Interviewer: How does a nanobody grip a site that combines greasy helical side chains, charges of both signs and a polar loop? The target is a restriction endonuclease type IV Mrr domain-containing protein from unclassified Candidatus Bathyarchaeota, possibly just one domain.

Target: MVQQIKIVINSTLSRIRGNLVKLKRFKVQRLKTPLIDLAIKYFKRKGYKVERDVVLQGSSGLRYKFDLKLKKDNDERLVLVKDWKRTVGVNVAIKLDVSAADVGIYNPIIVSEKFGEHIISYAKRRGITLITRSEILRKLR

Starting nanobody: DVQLVESGGGLVQPGGSLRLSCAASESNVGSYSWAWYRQGPGEQRELVAVILSDGTIQYADSVKGRFTISRDNAKNMVYLLMSNLRPEDTAVYYCNRVGGRPWGQGTQVTVSS

Predicted structure:
């Protein structure tokens, strides 16, 4: 009886520990929420109406896909969300600069984990807003 | 009536060269971003090259190393120097400010053996 009780107790504690590990993994997975979902929540809190997966035609007749289109009063913004582990390079900003201008919606936004030094310099010069996951998480608290 | 006039197109053999020109009658060329586009037979229009107002240049992958976009602010001209031309470069080529209207008629480039 005492040995069977100890076995049951240890088995129960092992199951409880296993469940706690699962809950910690679930919490970690939630903290790594897809960046686009965090971006949508962030922009909605700022008062934007948010539309996903937008295709717009530029003056050139070319069609461009953007991850989000934001609208608040007279303010419209286009957003690319790069949910990458690696740093985002300047070519992403250059392509967005050209496509947003062709569409006629200015001052676009890039959301990502990390940005390289060249894209940061380019974005400041060209009026492109760069937002990191860390910045979003701080503002959503 | 503000018009963009593309010129310099023509018939050329594969491996040949052409220089396209774009005259912008009212613009300070250096104040704007400019692009060359092309549309082949039965194809959608595509971006070929862009020169941004700050001088940043970008090319379509299909033309990198063969085409050069440039501008002459004093003459209000934008150019596309095309080298090592291929049959798949056959298209009507258009120039405009990025986001600009109206459009010119373009200039035909035909690369034929």
């Amino acid at each position: 009886m005492v040995q069977q009780i100890k076995i049951v107790i240890n088995s129960t504690l092992s199951r409880i520990r296993g469940n706690l590990v699962k809950l910690k993994r679930f919490k970690v997975q939630r903290l790594k929420t897809p960046l686009i979902d965090l971006a949508i929540k962030y922009f909605k809190r700022k008062g934007y109406k948010v539309e996903r997966d937008v295709v717009l035609q530029g003056s050139s007749g070319l069609r461009y896909k953007f991850d989000l289109k934001l609208k608040k009063d007279n303010d419209e913004r286009l957003v690319l969300v790069k949910d990458w582990k690696r740093t985002v390079g300047v070519n992403v900003a250059i392509k967005l600069d050209v496509s947003a201008a062709d569409v006629g919606i200015y001052n676009p936004i890039i959301v990502s984990e990390k940005f390289g030094e060249h894209i940061i310099s380019y974005a400041k010069r060209r009026g492109i807003t760069l937002i990191t996951r860390s910045e979003i998480l701080r503002k959503l608290r | 009536d503000v018009q963009l006039v593309e010129s310099g197109g023509g018939l050329v053999q594969p491996g040949g060269s052409l220089r396209l020109s774009c005259a912008a009658s009212e613009s300070n060329v250096g104040s704007y971003s400019w692009a060359w586009y092309r549309q082949g037979p039965g194809e959608q229009r595509e971006l070929v090259a862009v020169i941004l107002s700050d001088g940043t240049i970008q090319y379509a992958d299909s033309v990198k190393g063969r085409f050069t976009i440039s501008r002459d602010n004093a003459k209000n001209m934008v150019y596309l120097l095309m080298s090592n031309l291929r049959p798949e470069d056959t298209a009507v080529y258009y120039c405009n400010r990025v986001g600009g209207r109206p459009w010119g008629q373009g200039t035909q480039v035909t690369v034929s053996s």

Designer: It has to cover nonpolar surface while finding partners for polar groups. Numbering sequentially along each chain, the target offers helical Ile94, Val98, Ala101 and Tyr122, acidic Asp102, basic Arg125 and Arg126, and loop residues Ser59 and Ser60. Every structure and binding effect here is computed, not measured.

Interviewer: Each step mutates the parent, the best nanobody so far. What does Gly99Tyr do in CDR3?

Designer: It is predicted to impair binding greatly. Gly99 only grazes target Ser59, Ala101 and Asp102, and the variant has no reliable placement. A bulky ring may be hard to fit there.

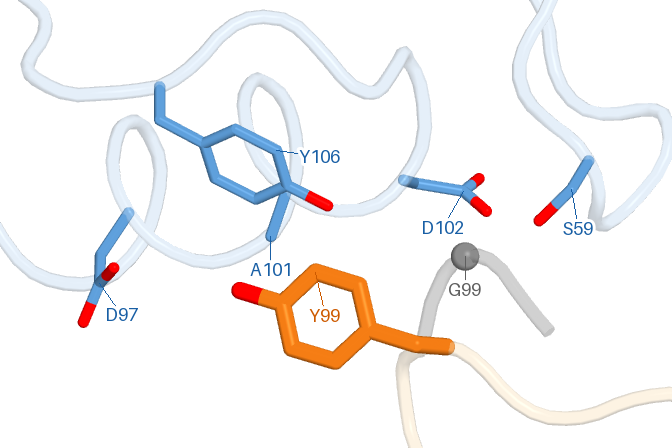
Gly99Tyr near target Ser59, Ala101 and Asp102, with the old side chain gray, the new orange and target residues blue. Throughout, dashed lines are the polar contacts of just the one model drawn; the discussion ignores those that don't recur across predictions.

Interviewer: And Val98Ile/Gly99Leu?

Designer: Predicted binding is much impaired. The binder's Val98 rests against the target's Val98, Ala101 and Asp102. Both mutations add bulk to CDR3, but with the pose uncertain, neither can be singled out.

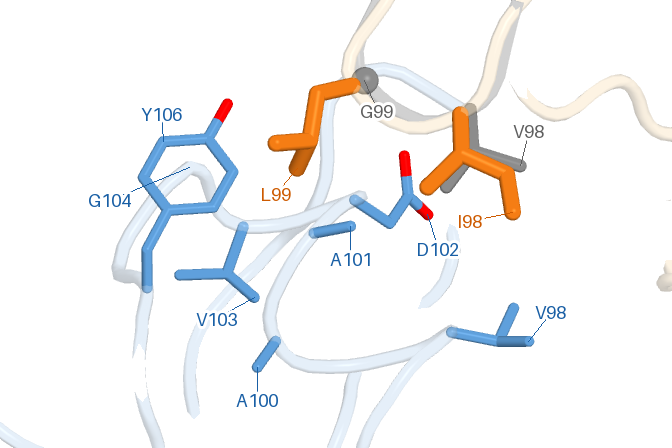
Val98Ile/Gly99Leu laid onto the parent's pose, near target Val98, Ala101 and Asp102.

Interviewer: What about Ser53Trp/Gln58Glu, in CDR2?

Designer: The pair is predicted to impair binding severely. Ser53 hydrogen-bonds to target Arg126, and Gln58 touches target Ile94. No dependable pose emerges; losing the hydroxyl or putting charge beside nonpolar surface could be responsible.

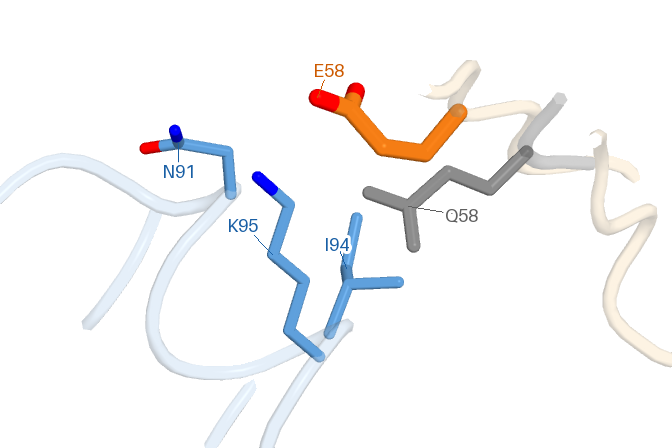
Gln58Glu near target Asn91, Ile94 and Lys95.

Interviewer: Gly100Leu, in CDR3?

Designer: It is expected to impair binding greatly, leaving the docking uncertain. Gly100's backbone hydrogen-bonds to target Ser59, perhaps through a conformation that glycine adopts more easily.

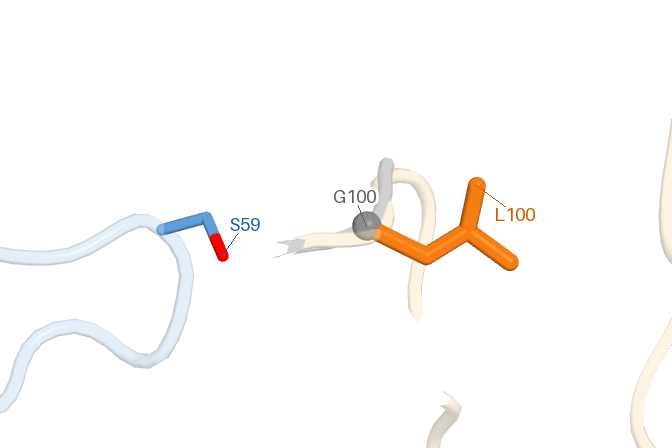
Gly100Leu beside target Ser59.

Interviewer: How does Leu52Phe fare?

Designer: The prediction is sharply impaired binding. Leu52 in CDR2 lies against target Tyr122 and Arg126. Phenylalanine is also hydrophobic, yet gives no trustworthy pose, suggesting that shape matters.

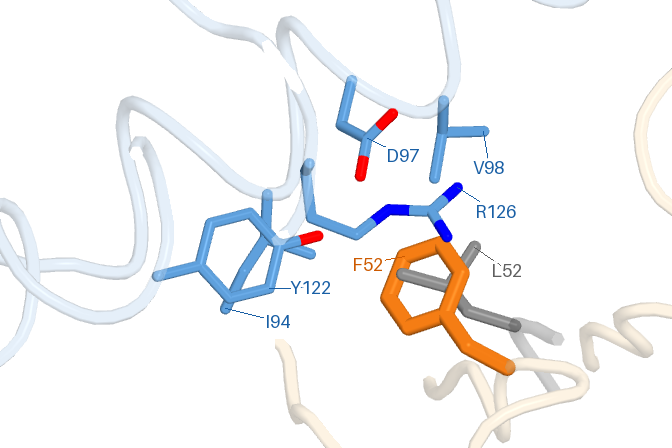
Leu52Phe near target Tyr122 and Arg126.

Interviewer: And Gly99Arg/Gly100Asn?

Designer: These are predicted to impair binding heavily, with no settled pose. Replacing both glycines may stiffen the loop that reaches target Ser59.

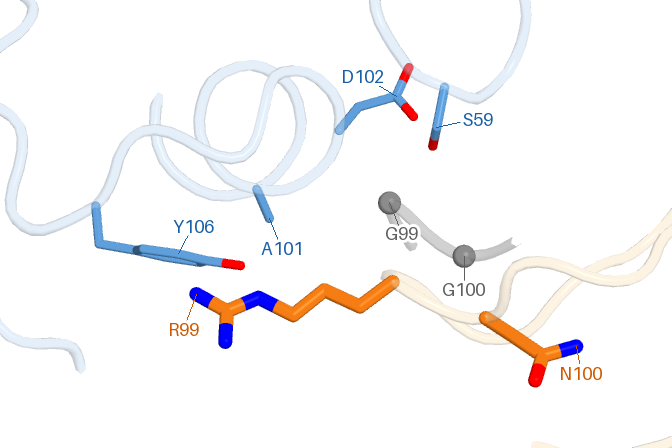
Gly99Arg/Gly100Asn near target Ser59, Ala101 and Asp102.

Interviewer: What happens with Thr56Leu?

Designer: Modelled binding is greatly impaired. Thr56 in CDR2 touches target Ile94, seemingly a good neighbor for leucine, but the variant cannot be placed reliably. The longer side chain may not fit.

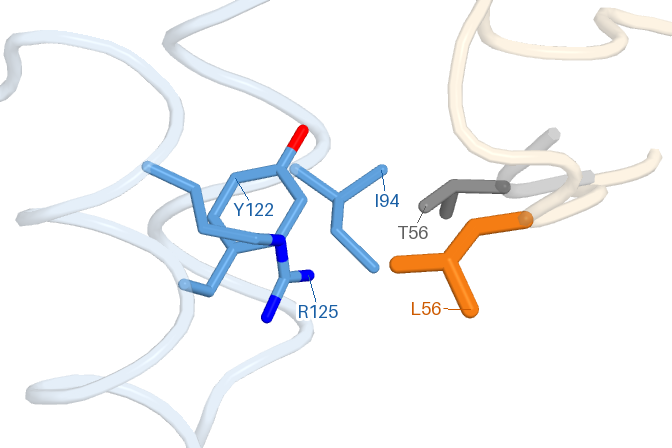
Thr56Leu near target Ile94, Tyr122 and Arg125.

Interviewer: Ser53Asn/Val98Ile?

Designer: This step is predicted to improve binding and becomes the parent. Asn53 keeps the hydrogen bond to target Arg126, while Ile98 meets target Val98, Ala101 and Asp102 with an extra carbon. Binder Asp54 gains contact and a salt bridge with Arg126, though Leu52 loses target Tyr122. The credit cannot be divided, but isoleucine's acceptability here casts suspicion on Gly99Leu in the earlier pair.

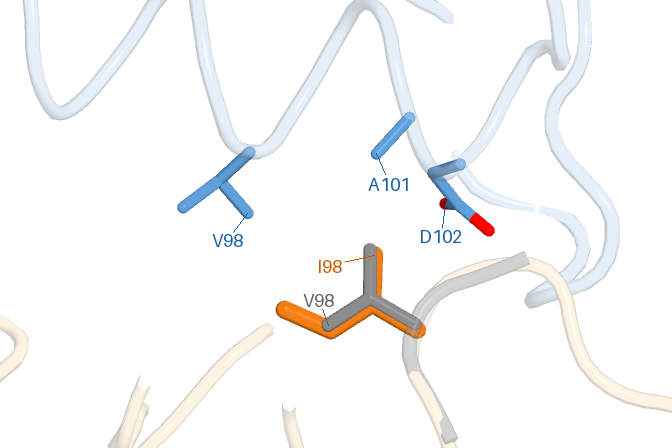
Val98Ile against target Val98, Ala101 and Asp102.

Interviewer: From that parent, Leu52Thr/Ile98Tyr?

Designer: A large impairment of binding is predicted, with no credible pose. Threonine offers target Arg126 less surface than leucine does, and tyrosine may crowd the patch around target Val98.

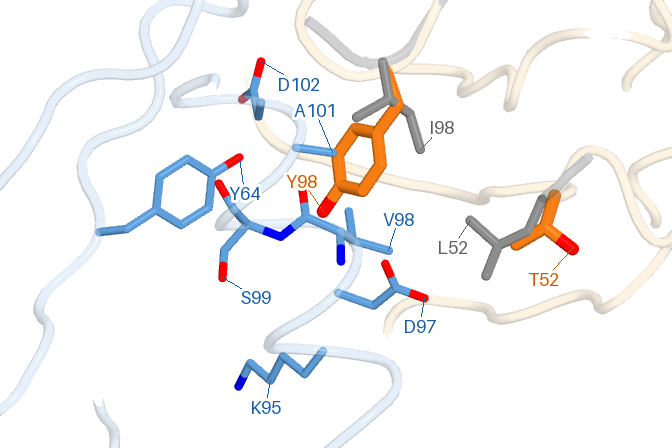
Leu52Thr/Ile98Tyr laid onto the parent's pose, near target Val98, Ala101 and Asp102.

Interviewer: Gly99Arg/Arg101Lys?

Designer: The pair is predicted to impair binding. Arg99 reaches target Ala101, Asp102 and Gly104, hydrogen-bonding to the backbone of Asp102 and Val103, and binder Arg45 bonds to target Ser60's backbone. But Lys101 has no lasting contact where arginine brushed target Ser59. Binder Gly100 and Trp103 lose their backbone-mediated bonds to Ser59, and Ile98 leaves target Val98. The gains apparently fail to repay those losses.

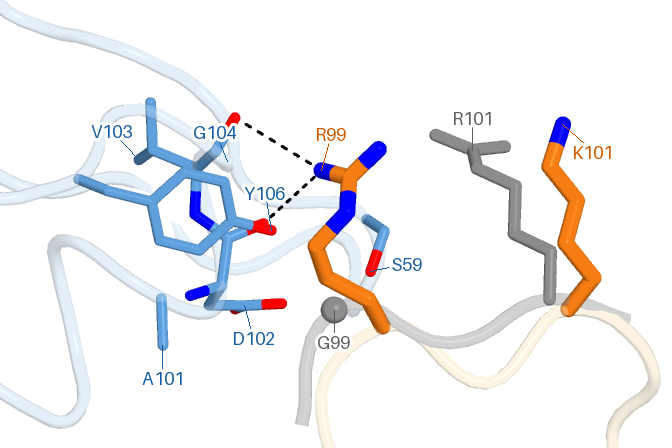
Gly99Arg/Arg101Lys near target Ser59, Asp102, Val103 and Gly104.

Interviewer: What about Leu52Phe/Gly100Arg?

Designer: Binding is expected to be badly impaired, and the placement is unresolved. The mutations may disturb both Leu52's fit against target Arg126 and Gly100's bond to target Ser59.

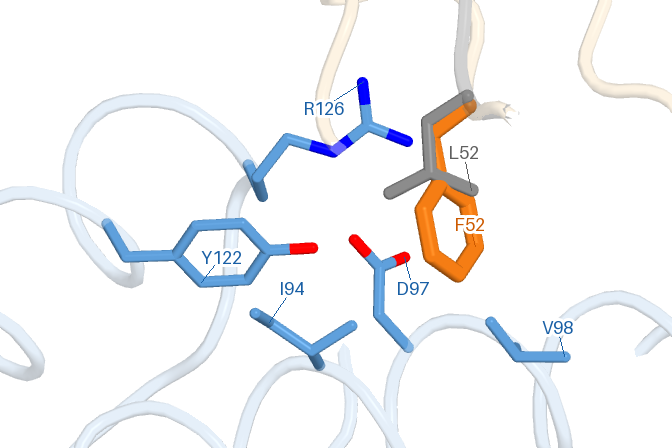
Leu52Phe laid onto the parent's pose, near target Tyr122 and Arg126.

Interviewer: And Ser33Asp/Gln58Asn?

Designer: Predicted binding improves, so both mutations carry forward. Ser33 in CDR1 only skims target Arg126, whereas Asp33 forms a salt bridge with it as binder Asp54 lets go of that arginine. The shorter Asn58 still touches target Ile94. The new charge pairing is a plausible cause, though neither mutation is tested alone.

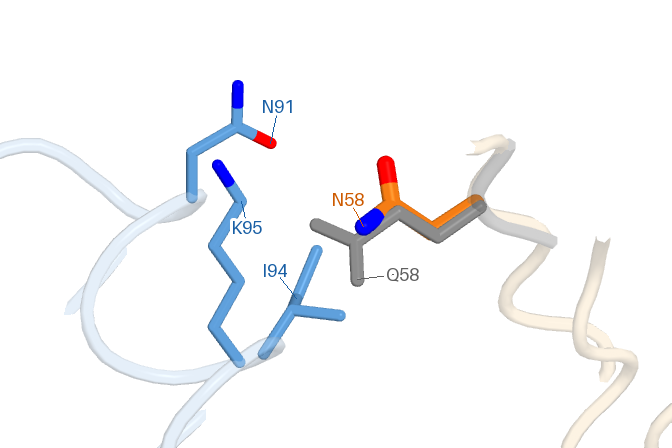
Gln58Asn near target Asn91, Ile94 and Lys95.

Interviewer: Leu52Phe/Gly99Leu on that parent?

Designer: They are predicted to impair binding greatly. The parent's Leu52 meets target Arg126 and its Gly99 skirts target Ala101; with both enlarged, no convincing pose appears, possibly through crowding.

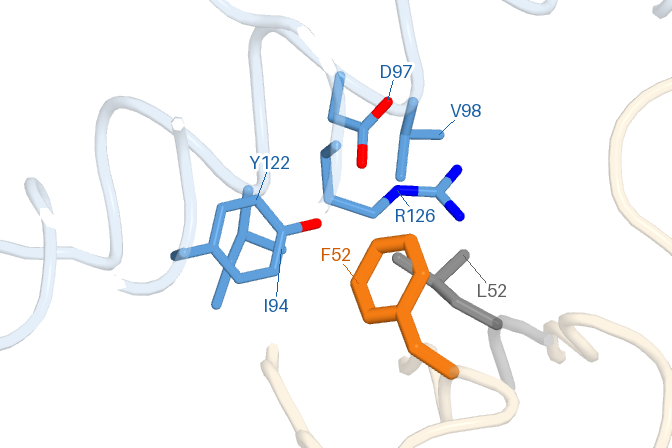
Leu52Phe near target Val98, Tyr122 and Arg126.

Interviewer: How about Asp54Ala/Ile98Leu?

Designer: This is expected to impair binding. Alanine cannot keep Asp54's salt bridge to target Arg125 and makes no stable contact. Leu98 retains target Val98 and Ala101 but misses Asp102. Either loss could matter.

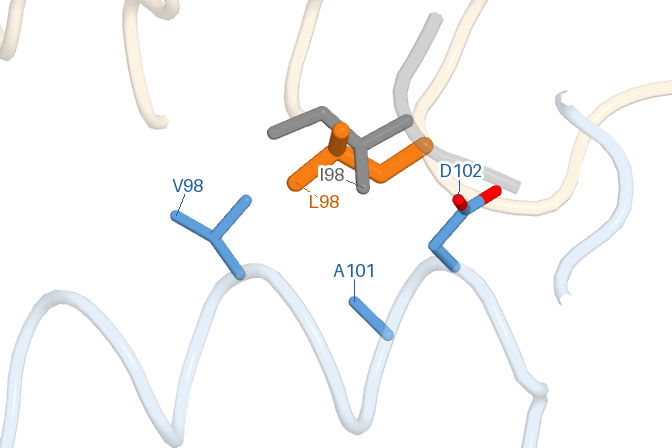
Ile98Leu beside target Val98, Ala101 and Asp102.

Interviewer: Ser31Lys, in CDR1?

Designer: It is predicted to improve binding and joins the parent. Neither serine nor lysine touches the target consistently, so contacts do not explain the gain.

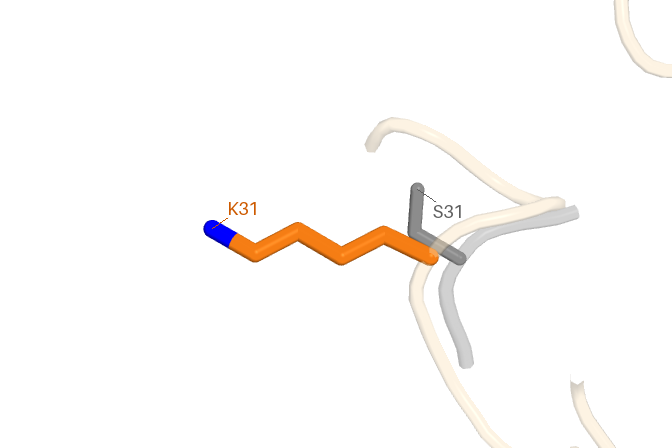
Ser31Lys, with no target residue close enough to draw.

Interviewer: What does Ile98Leu/Gly99Pro do?

Designer: It greatly impairs predicted binding, and the nanobody docks differently. Leu98 moves to target Ile94 and Tyr122, its backbone hydrogen-bonding to Arg126, while Pro99 meets target Asp97 and Ala101. Proline's constrained backbone may reshape CDR3.

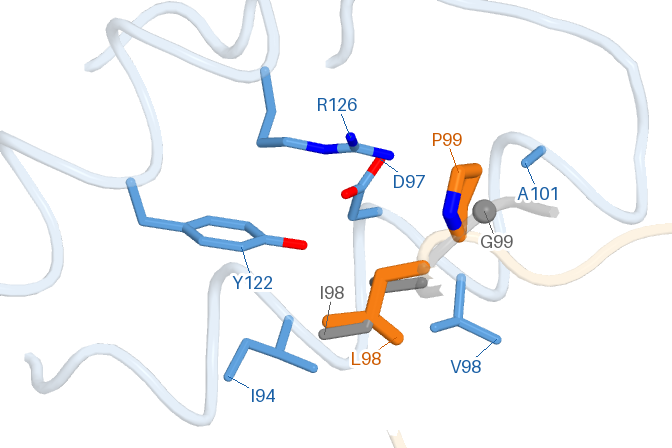
Ile98Leu/Gly99Pro near target Ile94, Asp97, Ala101 and Tyr122, with the parent laid onto the new pose.

Interviewer: Asp54Glu/Gly100Leu?

Designer: The model predicts strongly impaired binding. Glu54 preserves the salt bridge to target Arg125, but Leu100 loses the backbone bond to target Ser59, and binder Trp103 loses a bond to that serine too. New hydrogen bonds, from binder Arg45 to target Ser60's backbone and binder Asn58 to target Asn91, apparently cannot compensate. Gly100Leu's earlier showing alone makes it the likelier cause.

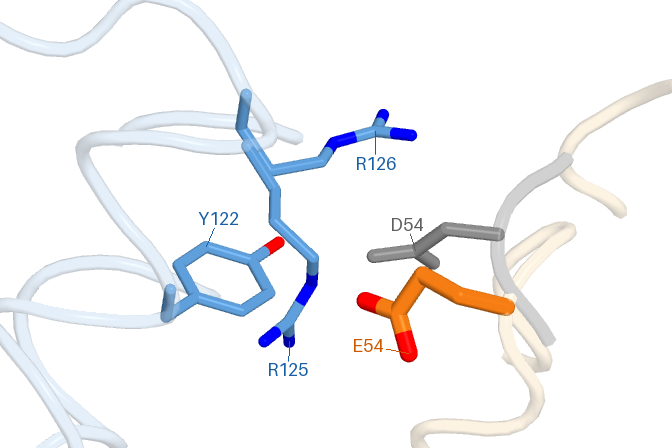
Asp54Glu near target Tyr122, Arg125 and Arg126.

Interviewer: And Asp54Glu/Arg101Leu?

Designer: That is predicted to impair binding severely, without a reliable pose. The acid facing target Arg125 lengthens, and the arginine against target Ser59 turns nonpolar. Their effects cannot be separated.

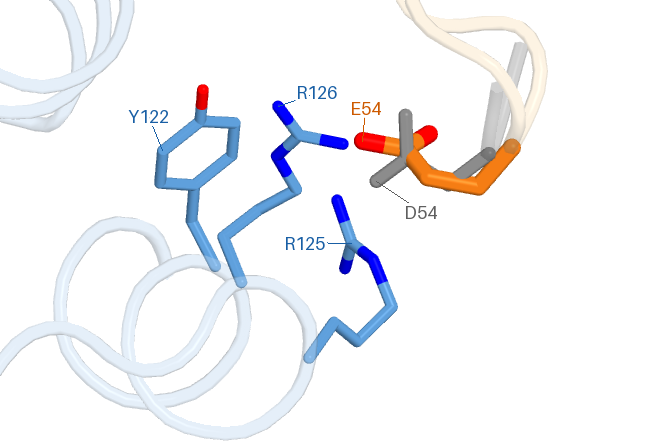
Asp54Glu laid onto the parent's pose, near target Arg125 and Arg126.

Interviewer: Which design comes out best?

Designer: The one carrying Ser31Lys/Ser33Asp/Ser53Asn/Gln58Asn/Val98Ile. It is predicted to improve binding greatly over the start, with a confidently modelled interface.

Final nanobody: DVQLVESGGGLVQPGGSLRLSCAASESNVGKYDWAWYRQGPGEQRELVAVILNDGTINYADSVKGRFTISRDNAKNMVYLLMSNLRPEDTAVYYCNRIGGRPWGQGTQVTVSS

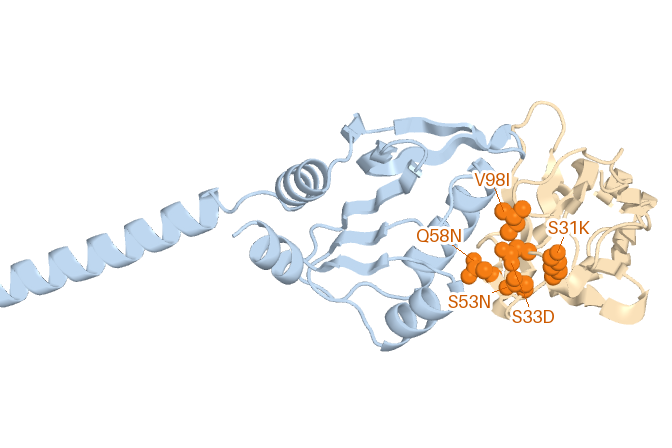
The final complex, with the target pale blue, the binder pale orange and side chains that differ from the start as orange spheres.

Interviewer: So what does this target want from a binder?

Designer: The predictions favor acids facing its arginines: binder Asp33 for Arg126 and Asp54 for Arg125, with Asn53 also hydrogen-bonding to Arg126. Across the target's helices, they favor modest side chains: binder Val50 and Ile98 on Val98, Leu52 on Tyr122 and Arg126, and Thr56 and Asn58 on Ile94. Binder Lys31 is favored for unexplained reasons.

At the target's loop, they favor keeping binder Gly100, Arg101 and Trp103 against Ser59, with flexible Gly99 alongside. Framework Tyr37 covers target Ser60 and Leu62, though neither it, Val50 nor Trp103 is varied.

They argue against replacing either CDR3 glycine, enlarging binder positions 52 or 56, and, less conclusively, putting aromatics at 53 or 98 or changing Asp54. Extra contacts seem a poor trade when they cost the hydrogen bonds to the target's Ser59.